# Side-chain and backbone recognition of a DUF3892 protein by a nanobody

A site built from both loop and strand poses a mixed chemical problem. Its hydrophobic side chains favor burial, but the charges and peptide groups among them need new partners once water is displaced. This problem was examined for a nanobody (VHH) directed at a DUF3892 domain-containing protein from Burkholderia.

Target sequence: MGARLTMAAIQQIRCIKRTGQSARHEAISHIGGISPSHGARWKMDIPYVISELEAGRREFFIVVDGQAAEVTVAETPDGHKYLKTTRDTATLDCLLCLPECL

Starting nanobody: QVQLQESGGGLVQAGGSLRLSCTTSGRTSDVLRISWFRQAPGEEREFVGAISRVFGRTYYADSVKGRFTISRDNAKNTFYLQMNSLKTEDTAVYYCAAQNDAGGSDPEYVDYWGQGTQVTVSS

The predicted pose of the binder on its target:
């Protein structure tokens, strides 16, 4: 492999899949989107996404009001990891505004 | 359809500096990563570095780390390659490249290429 740079893949999250009744991050089981080059749909579970983000293998973003917002890993005081965006507020988790994946 | 135009190539003495520009136009909202590649005569295209358009994260090949810097000016839809401490082995045609689906550093993941600009480093 020539010991070359491994660059993070960059993917836009366009949809989520919910598993619960909560209005917060714990209700999200998957994120998904569409590859712009091939039109293929993709879907990834939250633990996998967190692993990929922490390893630097993937970057994810959403688009809010025409502006990109970075998706990052956050942690509750109990040590549970979850996804948030750089545009989240105290009352709004921007990922939860995305439509359900098909 | 994304168009890429490089500029800023030329002749420079070893140890010198040069800044290349890549102006992007067309449907640039689909572009996720801008990369720089180079090709010396008789060689395959070699990855130099990249910048993610959304976050500005940069990546560099080992051969250029610490000497080259990639930056952007979103207002001008322009990306830069600042090349410092140039060596004769940096002599090549430099290509700006765009990726809509950001794979690895392999040229096969490039969706659009610029025409290239020659950089010649003399001893």
């Amino acid at each position: 492999m020539g010991a070359r740079l491994t660059m993070a893949a960059i993917q836009q999250i366009r949809c989520i899949k919910r598993t619960g009744q909560s209005a917060r991050h714990e209700a999200i089981s998957h994120i998904g989107g569409i590859s712009p080059s091939h039109g293929a749909r993709w879907k990834m579970d939250i633990p996998y996404v967190i692993s990929e983000l922490e390893a630097g293998r993937r970057e994810f973003f959403i688009v809010v009001d025409g502006q990109a917002a970075e998706v990052t890993v956050a942690e509750t005081p109990d040590g549970h990891k979850y996804l948030k965006t750089t545009r989240d507020t105290a009352t709004l988790d921007c990922l939860l505004c995305l439509p359900e994946c098909l | 359809q994304v168009q890429l135009q490089e500029s800023g190539g030329g002749l420079v003495q070893a140890g010198g500096s040069l800044r290349l520009s890549c102006t992007t136009s067309g449907r640039t909202s689909d572009v996720l990563r801008i990369s720089w590649f180079r090709q010396a005569p008789g060689e395959e295209r070699e990855f130099v570095g990249a910048i993610s358009r959304v976050f500005g994260r940069t990546y560099y090949a080992d051969s250029v780390k610490g000497r080259f810097t990639i930056s952007r000016d979103n207002a001008k839809n322009t990306f830069y390659l600042q090349m410092n401490s140039l060596k004769t082995e940096d002599t090549a045609v430099y290509y700006c490249a765009a990726q809509n689906d950001a794979g690895g550093s392999d040229p096969e993941y490039v969706d659009y290429w610029g025409q290239g600009t020659q950089v010649t480093v003399s001893s």

All structures and changes in binding were computed, and none was checked by measurement. Residues are numbered sequentially along each chain, not by an antibody scheme. Every replacement was made in the nanobody, and each mutant was compared with the reference, the best design up to that point.

## S105L

Ser105, in CDR3, grazed target Leu5 and Met7. The predicted binding outlook for S105L was strongly negative. No reliable complex emerged, possibly because a branched side chain did not fit so close to the target's N-terminal loop.

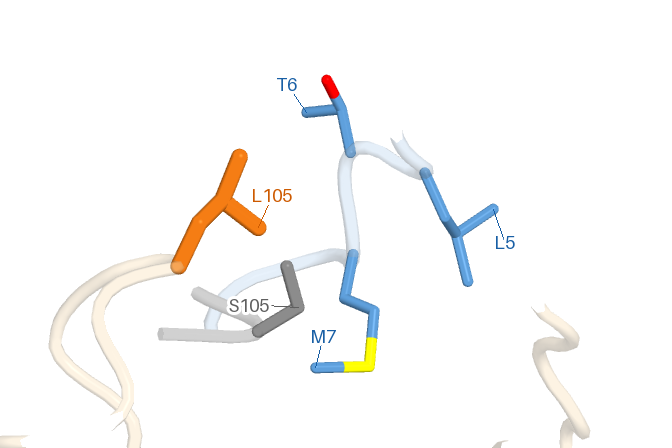
S105L laid onto the reference pose, with the old side chain in gray, the new one in orange and target Leu5, Thr6 and Met7 in blue. These views use one predicted model apiece and draw its polar contacts as dashes; the text goes by what most predictions agree on, which may be fewer bonds.

## R33F

Arg33, in CDR1, lay against target Met7 and Ile10 and hydrogen-bonded to the backbone of target Ala8. When R33F was evaluated, the mutant was predicted to bind more loosely than the reference. Its placement was uncertain. Phenylalanine offers hydrophobic surface but no hydrogen-bond donor, which may explain the loss.

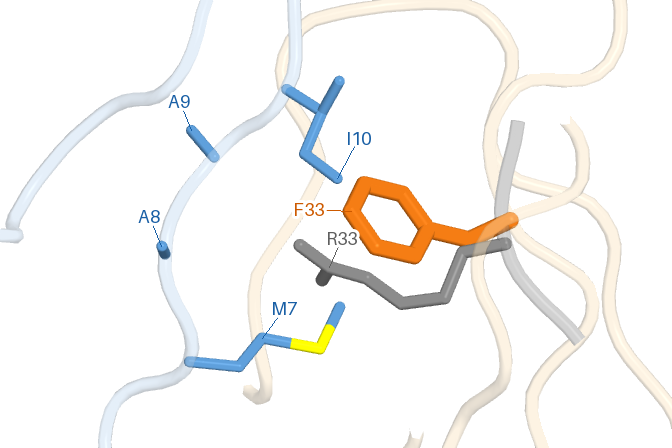
R33F beside target Met7, Ala8, Ala9 and Ile10.

## D111S

Asp111, in CDR3, made marginal contact with target Ser37. With D111S in place, the target was predicted to be engaged about as well as by the reference. Serine had no persistent partner, suggesting a peripheral position, and the replacement was not retained.

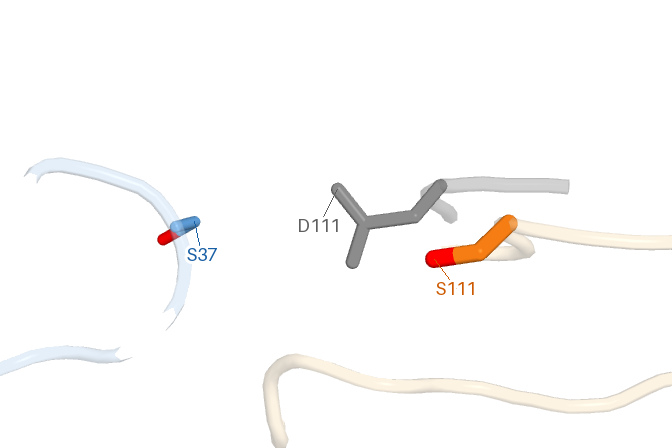
D111S beside target Ser37.

## R33M, S52K and V54K

Arg33, the partner of target Met7, Ala8 and Ile10, was replaced along with two CDR2 residues. Ser52 had skimmed target Ile10 and Glu59, while Val54 had rested on target Phe61 and Ala68. The computed outlook for this combination was very unfavorable, and no dependable binding mode was found. A lost hydrogen bond or lysine charges near hydrophobic surface could each have contributed.

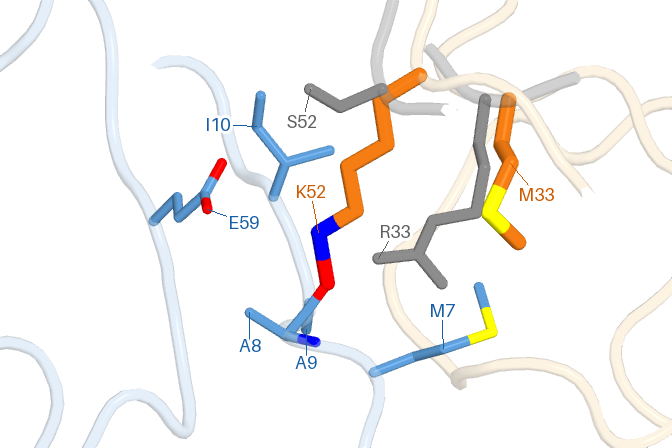
R33M and S52K with target Met7 to Ile10 and Glu59.

## S52N

Ser52, only lightly in contact with target Ile10 and Glu59, became asparagine. The resulting nanobody was modelled as about as tight a binder as the reference. Asn52 packed against target Ile10 and hydrogen-bonded to target Glu59, and nanobody Ser105 gained a bond to the backbone of target Leu5. The added contacts brought no evident benefit, and the starting design remained the reference.

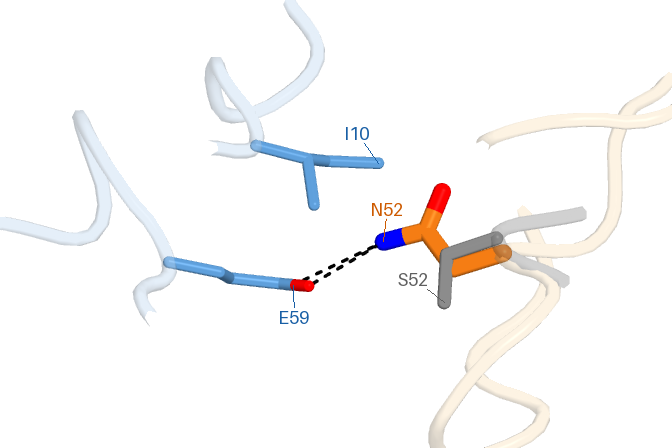
S52N with target Ile10 and Glu59.

## F55N, N100F and S105L

Phe55, in CDR2, covered target Glu59, Phe61 and Glu70. In CDR3, Asn100 brushed target Pro36 and Ser37, and Ser105 target Leu5 and Met7. With all three replaced, predicted engagement was far worse than by the reference, and the complex was poorly defined. S105L had been damaging alone, so any further cost of losing the ring could not be separated.

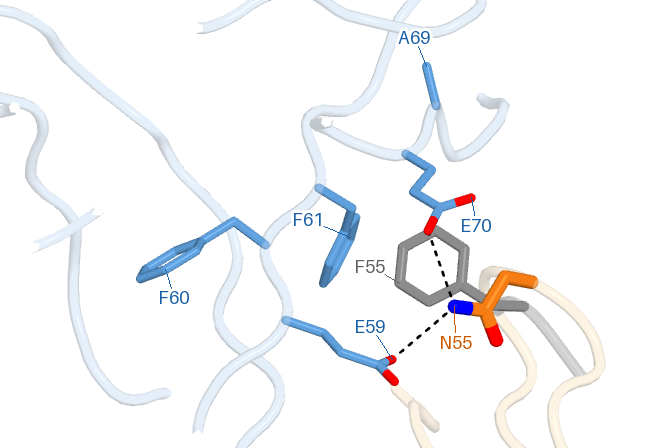
F55N with target Glu59, Phe60, Phe61, Ala69 and Glu70.

## L32V, Y59I and S105Y

Leu32, in CDR1, sat against target Ile10 and Phe61. Tyr59, in CDR2, lay on target Leu5 and Met7, which Ser105 also grazed. The modelled outlook for the three replacements was strongly negative, with no credible docking. Shrinking two packing residues while enlarging a small one may have spoiled the fit.

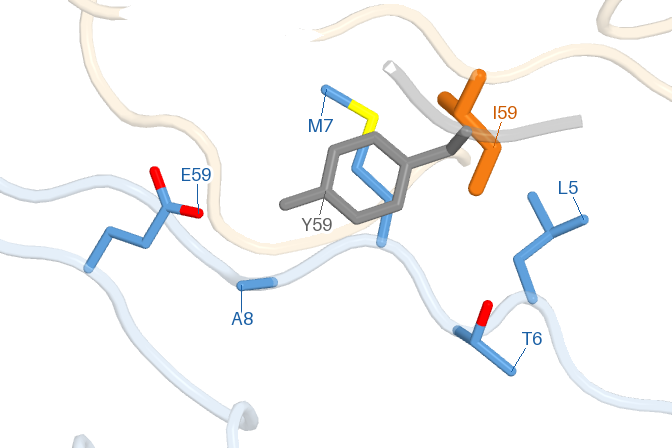
Y59I with target Leu5 to Ala8 and Glu59.

## R33W, S52Y and G104E

Arg33 held target Met7, Ala8 and Ile10, whereas Ser52 only skimmed target Ile10 and Glu59, and Gly104, in CDR3, target Met7. On evaluation, the triple mutant was expected to be a far looser binder than the reference. It could not be positioned reliably, perhaps because two large rings competed for space near target Ile10.

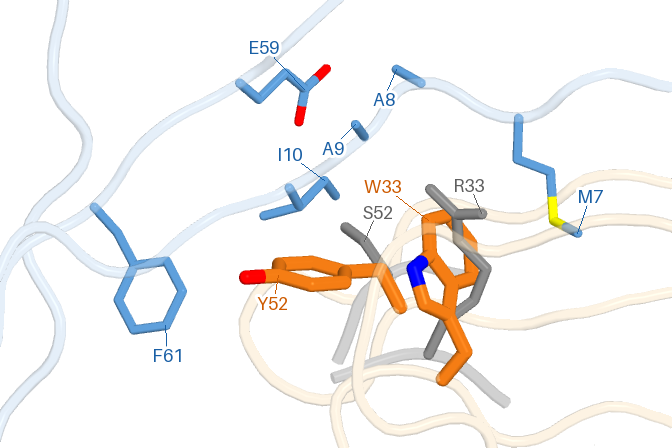
R33W and S52Y with target Met7 to Ile10, Glu59 and Phe61.

## R33K

Lysine replaced Arg33, keeping a positive charge beside target Met7, Ala8 and Ile10. With R33K in place, computed engagement was far worse than by the reference, and no convincing pose remained. Charge alone was apparently insufficient; the reach and flat, multi-donor guanidinium group of arginine probably mattered.

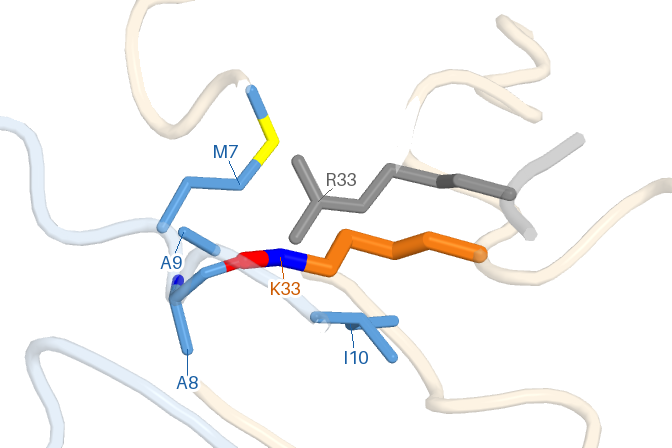
R33K beside target Met7, Ala8, Ala9 and Ile10.

## Y59R

Nanobody Tyr59, whose ring rested on target Leu5 and Met7, became arginine. The predicted outlook for Y59R was negative. Its new contacts could not be established, but a flexible, charged group plausibly suited these hydrophobic partners less well than a ring.

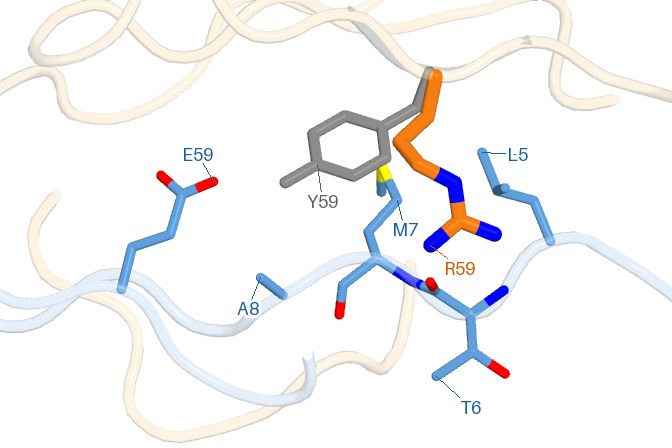
Y59R laid onto the reference pose, with target Leu5 to Ala8 and Glu59.

## G104W

Gly104 scarcely reached target Met7. When G104W was evaluated, the mutant was predicted to bind more tightly than the reference, and took its place. Trp104 packed against target His38, and nanobody Pro107 gained contact with target Met7. The indole probably helped by covering surface that glycine could not reach.

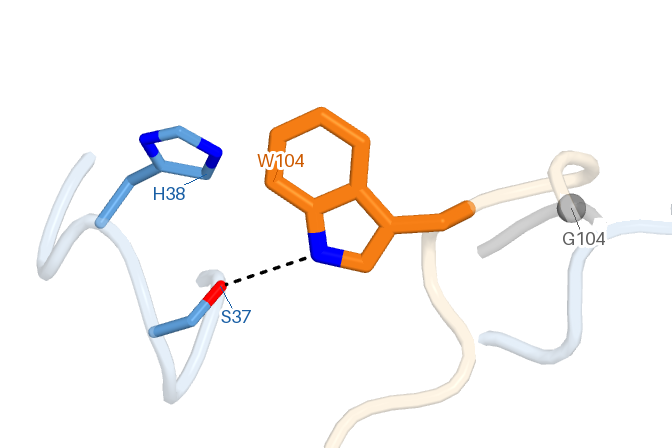
G104W with target Ser37 and His38, the earlier nanobody laid onto the new pose.

## R33V, S52N and W104N

In the new reference, Arg33 contacted target Met7 and Ala8, Ser52 brushed target Ile10 and Glu59, and Trp104 lay on target His38. With these three replaced, modelled engagement was far worse. Val33 and Asn104 merely grazed target Met7, although Asn52 again met target Ile10 and bonded to target Glu59. Packing changed elsewhere, and nanobody Tyr59 lost a bond to the backbone of target Ala8. Since S52N had earlier been neutral, removal of the two large side chains was the likelier cause.

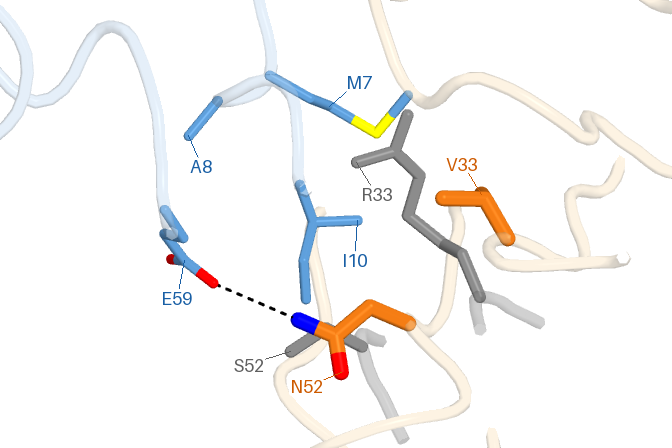
R33V and S52N with target Met7, Ala8, Ile10 and Glu59.

## F55Y

Phe55 rested against target Glu59 and Glu70. The computed outlook for F55Y was positive, and this mutant became the reference. Tyr55 kept that packing and hydrogen-bonded to the backbone of target Phe60 and Val71. Nanobody Ser52 also gained a bond to target Glu59, and Val54 gained packing with target Phe61 and Glu70. The hydroxyl probably anchored CDR2 by satisfying peptide groups on the target's strands.

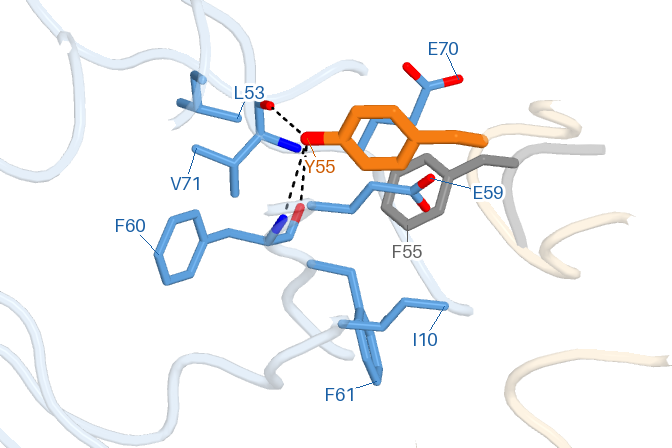
F55Y with target Ile10, Leu53, Glu59 to Phe61, Glu70 and Val71.

## Y55L

Leucine replaced Tyr55, which had covered target Glu59 and Glu70 and bonded to target Phe60 and Val71. The resulting nanobody was predicted to be a far looser binder than the reference. Leu55 preserved the packing but neither hydrogen bond. Nanobody Arg57 and Tyr59 gained contacts with target Glu59, while bonds from Arg57 to target Gly56 and from Ser105 to target Met7 disappeared. Hydrophobic contact alone seemed inadequate here.

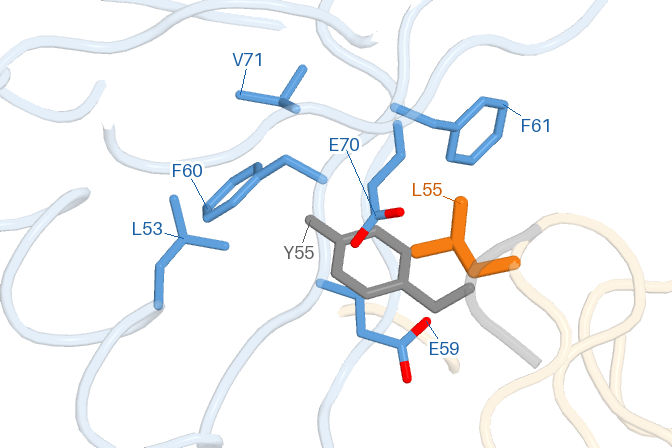
Y55L with target Leu53, Glu59 to Phe61, Glu70 and Val71.

## R33L

In the reference, Arg33 lay along target Met7 and Ile10 and bonded to the backbone of target Ala8. With R33L in place, the target was expected to be engaged far less well, and no trustworthy complex was obtained. As with phenylalanine, nonpolar surface apparently could not substitute for arginine's combination of packing and hydrogen bonding.

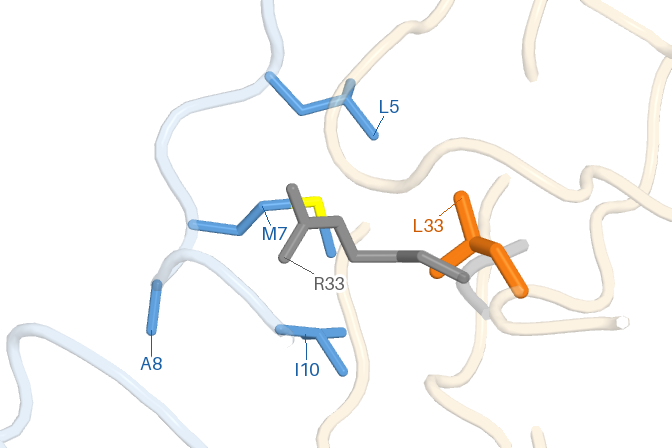
R33L with target Leu5, Met7, Ala8 and Ile10.

## Y59W, Q99G and D106G

Tyr59 covered target Met7 and bonded to the backbone of target Ala8. In CDR3, Gln99 just reached target Met7, and Asp106 had no consistent partner. The predicted outlook for the three replacements was positive, and all were carried forward.

Trp59 spread across target Leu5, Met7 and Ala8; Gly99 made no lasting contact, and Gly106 grazed target Arg4. The pose shifted, with nanobody Asp101 leaving target Pro36 and Ser37. The backbones of nanobody Asp101, Gly103 and Ser105 now paired with those of target Ile10, Met7 and Leu5, respectively. The glycines may have freed CDR3 to lie like a strand while the indole extended the packing, but no replacement was tested alone.

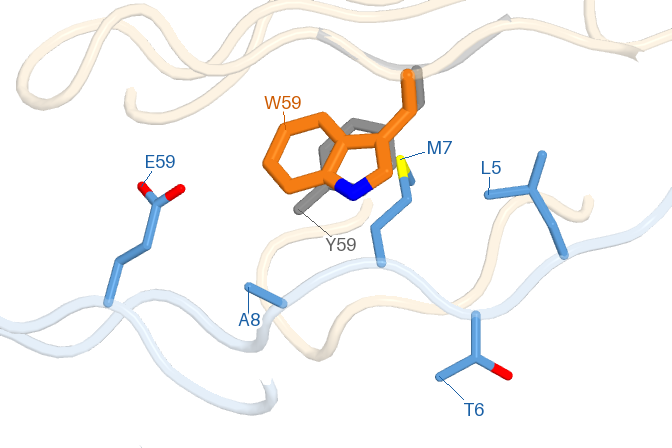
Y59W with target Leu5 to Ala8 and Glu59.

## P107Y

Pro107, in CDR3, lightly touched target Arg4. When P107Y was evaluated, the mutant was modelled as a far looser binder than the reference. Tyr107 found no stable partner, and the pose shifted again. The new backbone pairing was lost, and nanobody Asp101 returned to target Ser35, Pro36 and Ser37. Proline's constrained ring had probably shaped the loop for pairing.

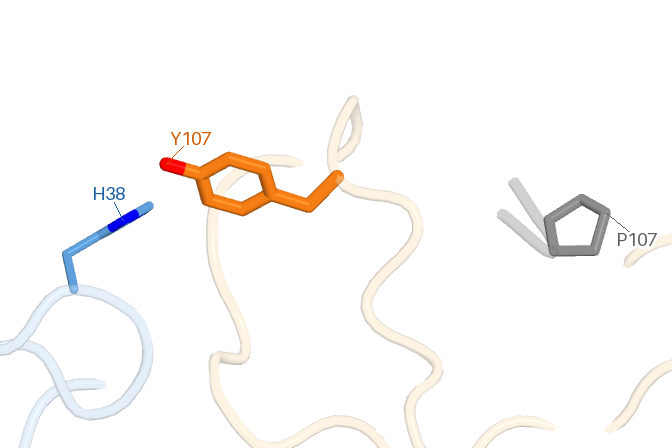
P107Y with target His38, the earlier nanobody laid onto the new pose.

## G103L

Gly103 shared a backbone hydrogen bond with target Met7. With G103L in place, predicted engagement was far worse than by the reference. Leu103 kept that bond and added packing against target Ala9, but nanobody Asp101 lost its backbone bond to target Ile10. Accommodating a side chain may have pulled the neighboring backbone out of alignment.

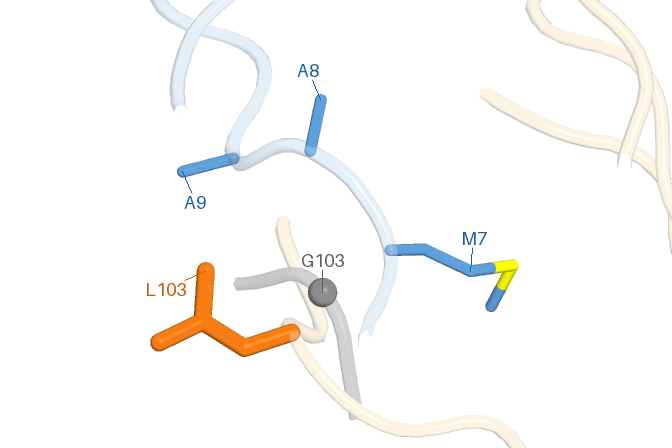
G103L with target Met7, Ala8 and Ala9.

## G103N

The same glycine, paired with the backbone of target Met7, became asparagine. The computed outlook for G103N was strongly negative, and its binding mode was unresolved. As polar and nonpolar replacements both fared poorly, the position probably depended on glycine's small size or conformational freedom.

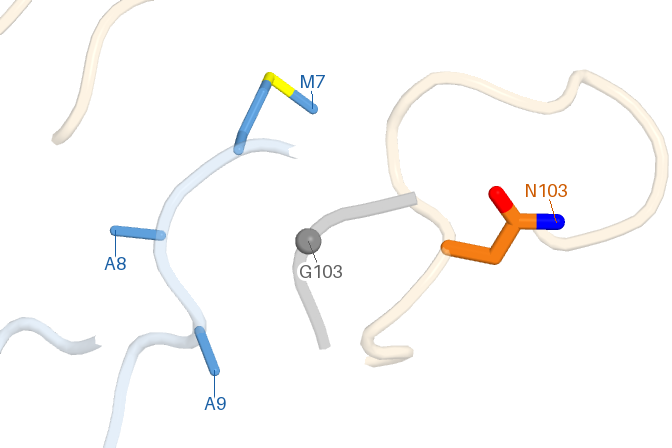
G103N laid onto the reference pose, with target Met7, Ala8 and Ala9.

## The final design and the preferences of the site

The best design combined F55Y, Y59W, Q99G, G104W and D106G. It was predicted to bind far better than the starting nanobody, through a confidently modelled interface.

Final nanobody: QVQLQESGGGLVQAGGSLRLSCTTSGRTSDVLRISWFRQAPGEEREFVGAISRVYGRTWYADSVKGRFTISRDNAKNTFYLQMNSLKTEDTAVYYCAAGNDAGWSGPEYVDYWGQGTQVTVSS

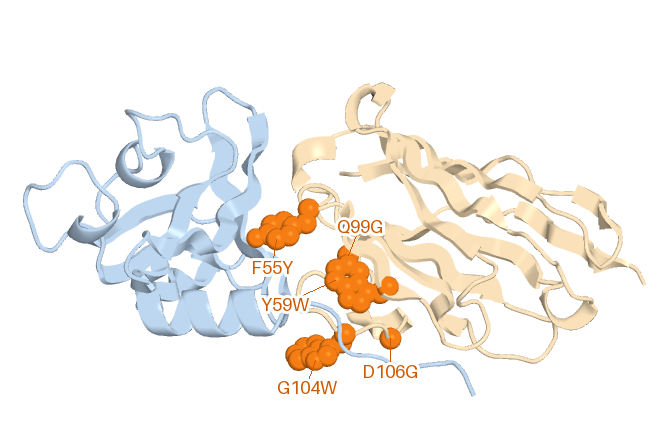
The final complex, with the target in pale blue, the nanobody in pale orange and side chains that differ from the start as orange spheres.

The predictions favored a binder that covered hydrophobic side chains while hydrogen-bonding to the adjacent backbone. Nanobody Arg33 did both across target Met7, Ala8 and Ile10, and Tyr55 joined ring packing to bonds with target Phe60 and Val71. Aliphatic Leu32 and Val54 flanked target Phe61, while aromatic Phe47 and Trp59 covered target Leu5 and Met7. Polar support came from nanobody Ser52 and Arg57, bonded to target Glu59 and Gly56, and from a salt bridge between nanobody Glu108 and target Arg4.

In CDR3, the models favored backbone pairing through positions 101, 103 and 105, with glycine at 103, a small serine at 105 and proline at 107. Trp104 helped when introduced, although its contact with target His38 was not among those of the final interface. The predictions argued against replacing Arg33, removing the rings at nanobody positions 55 and 59, or adding bulk where CDR3 ran alongside the target's backbone.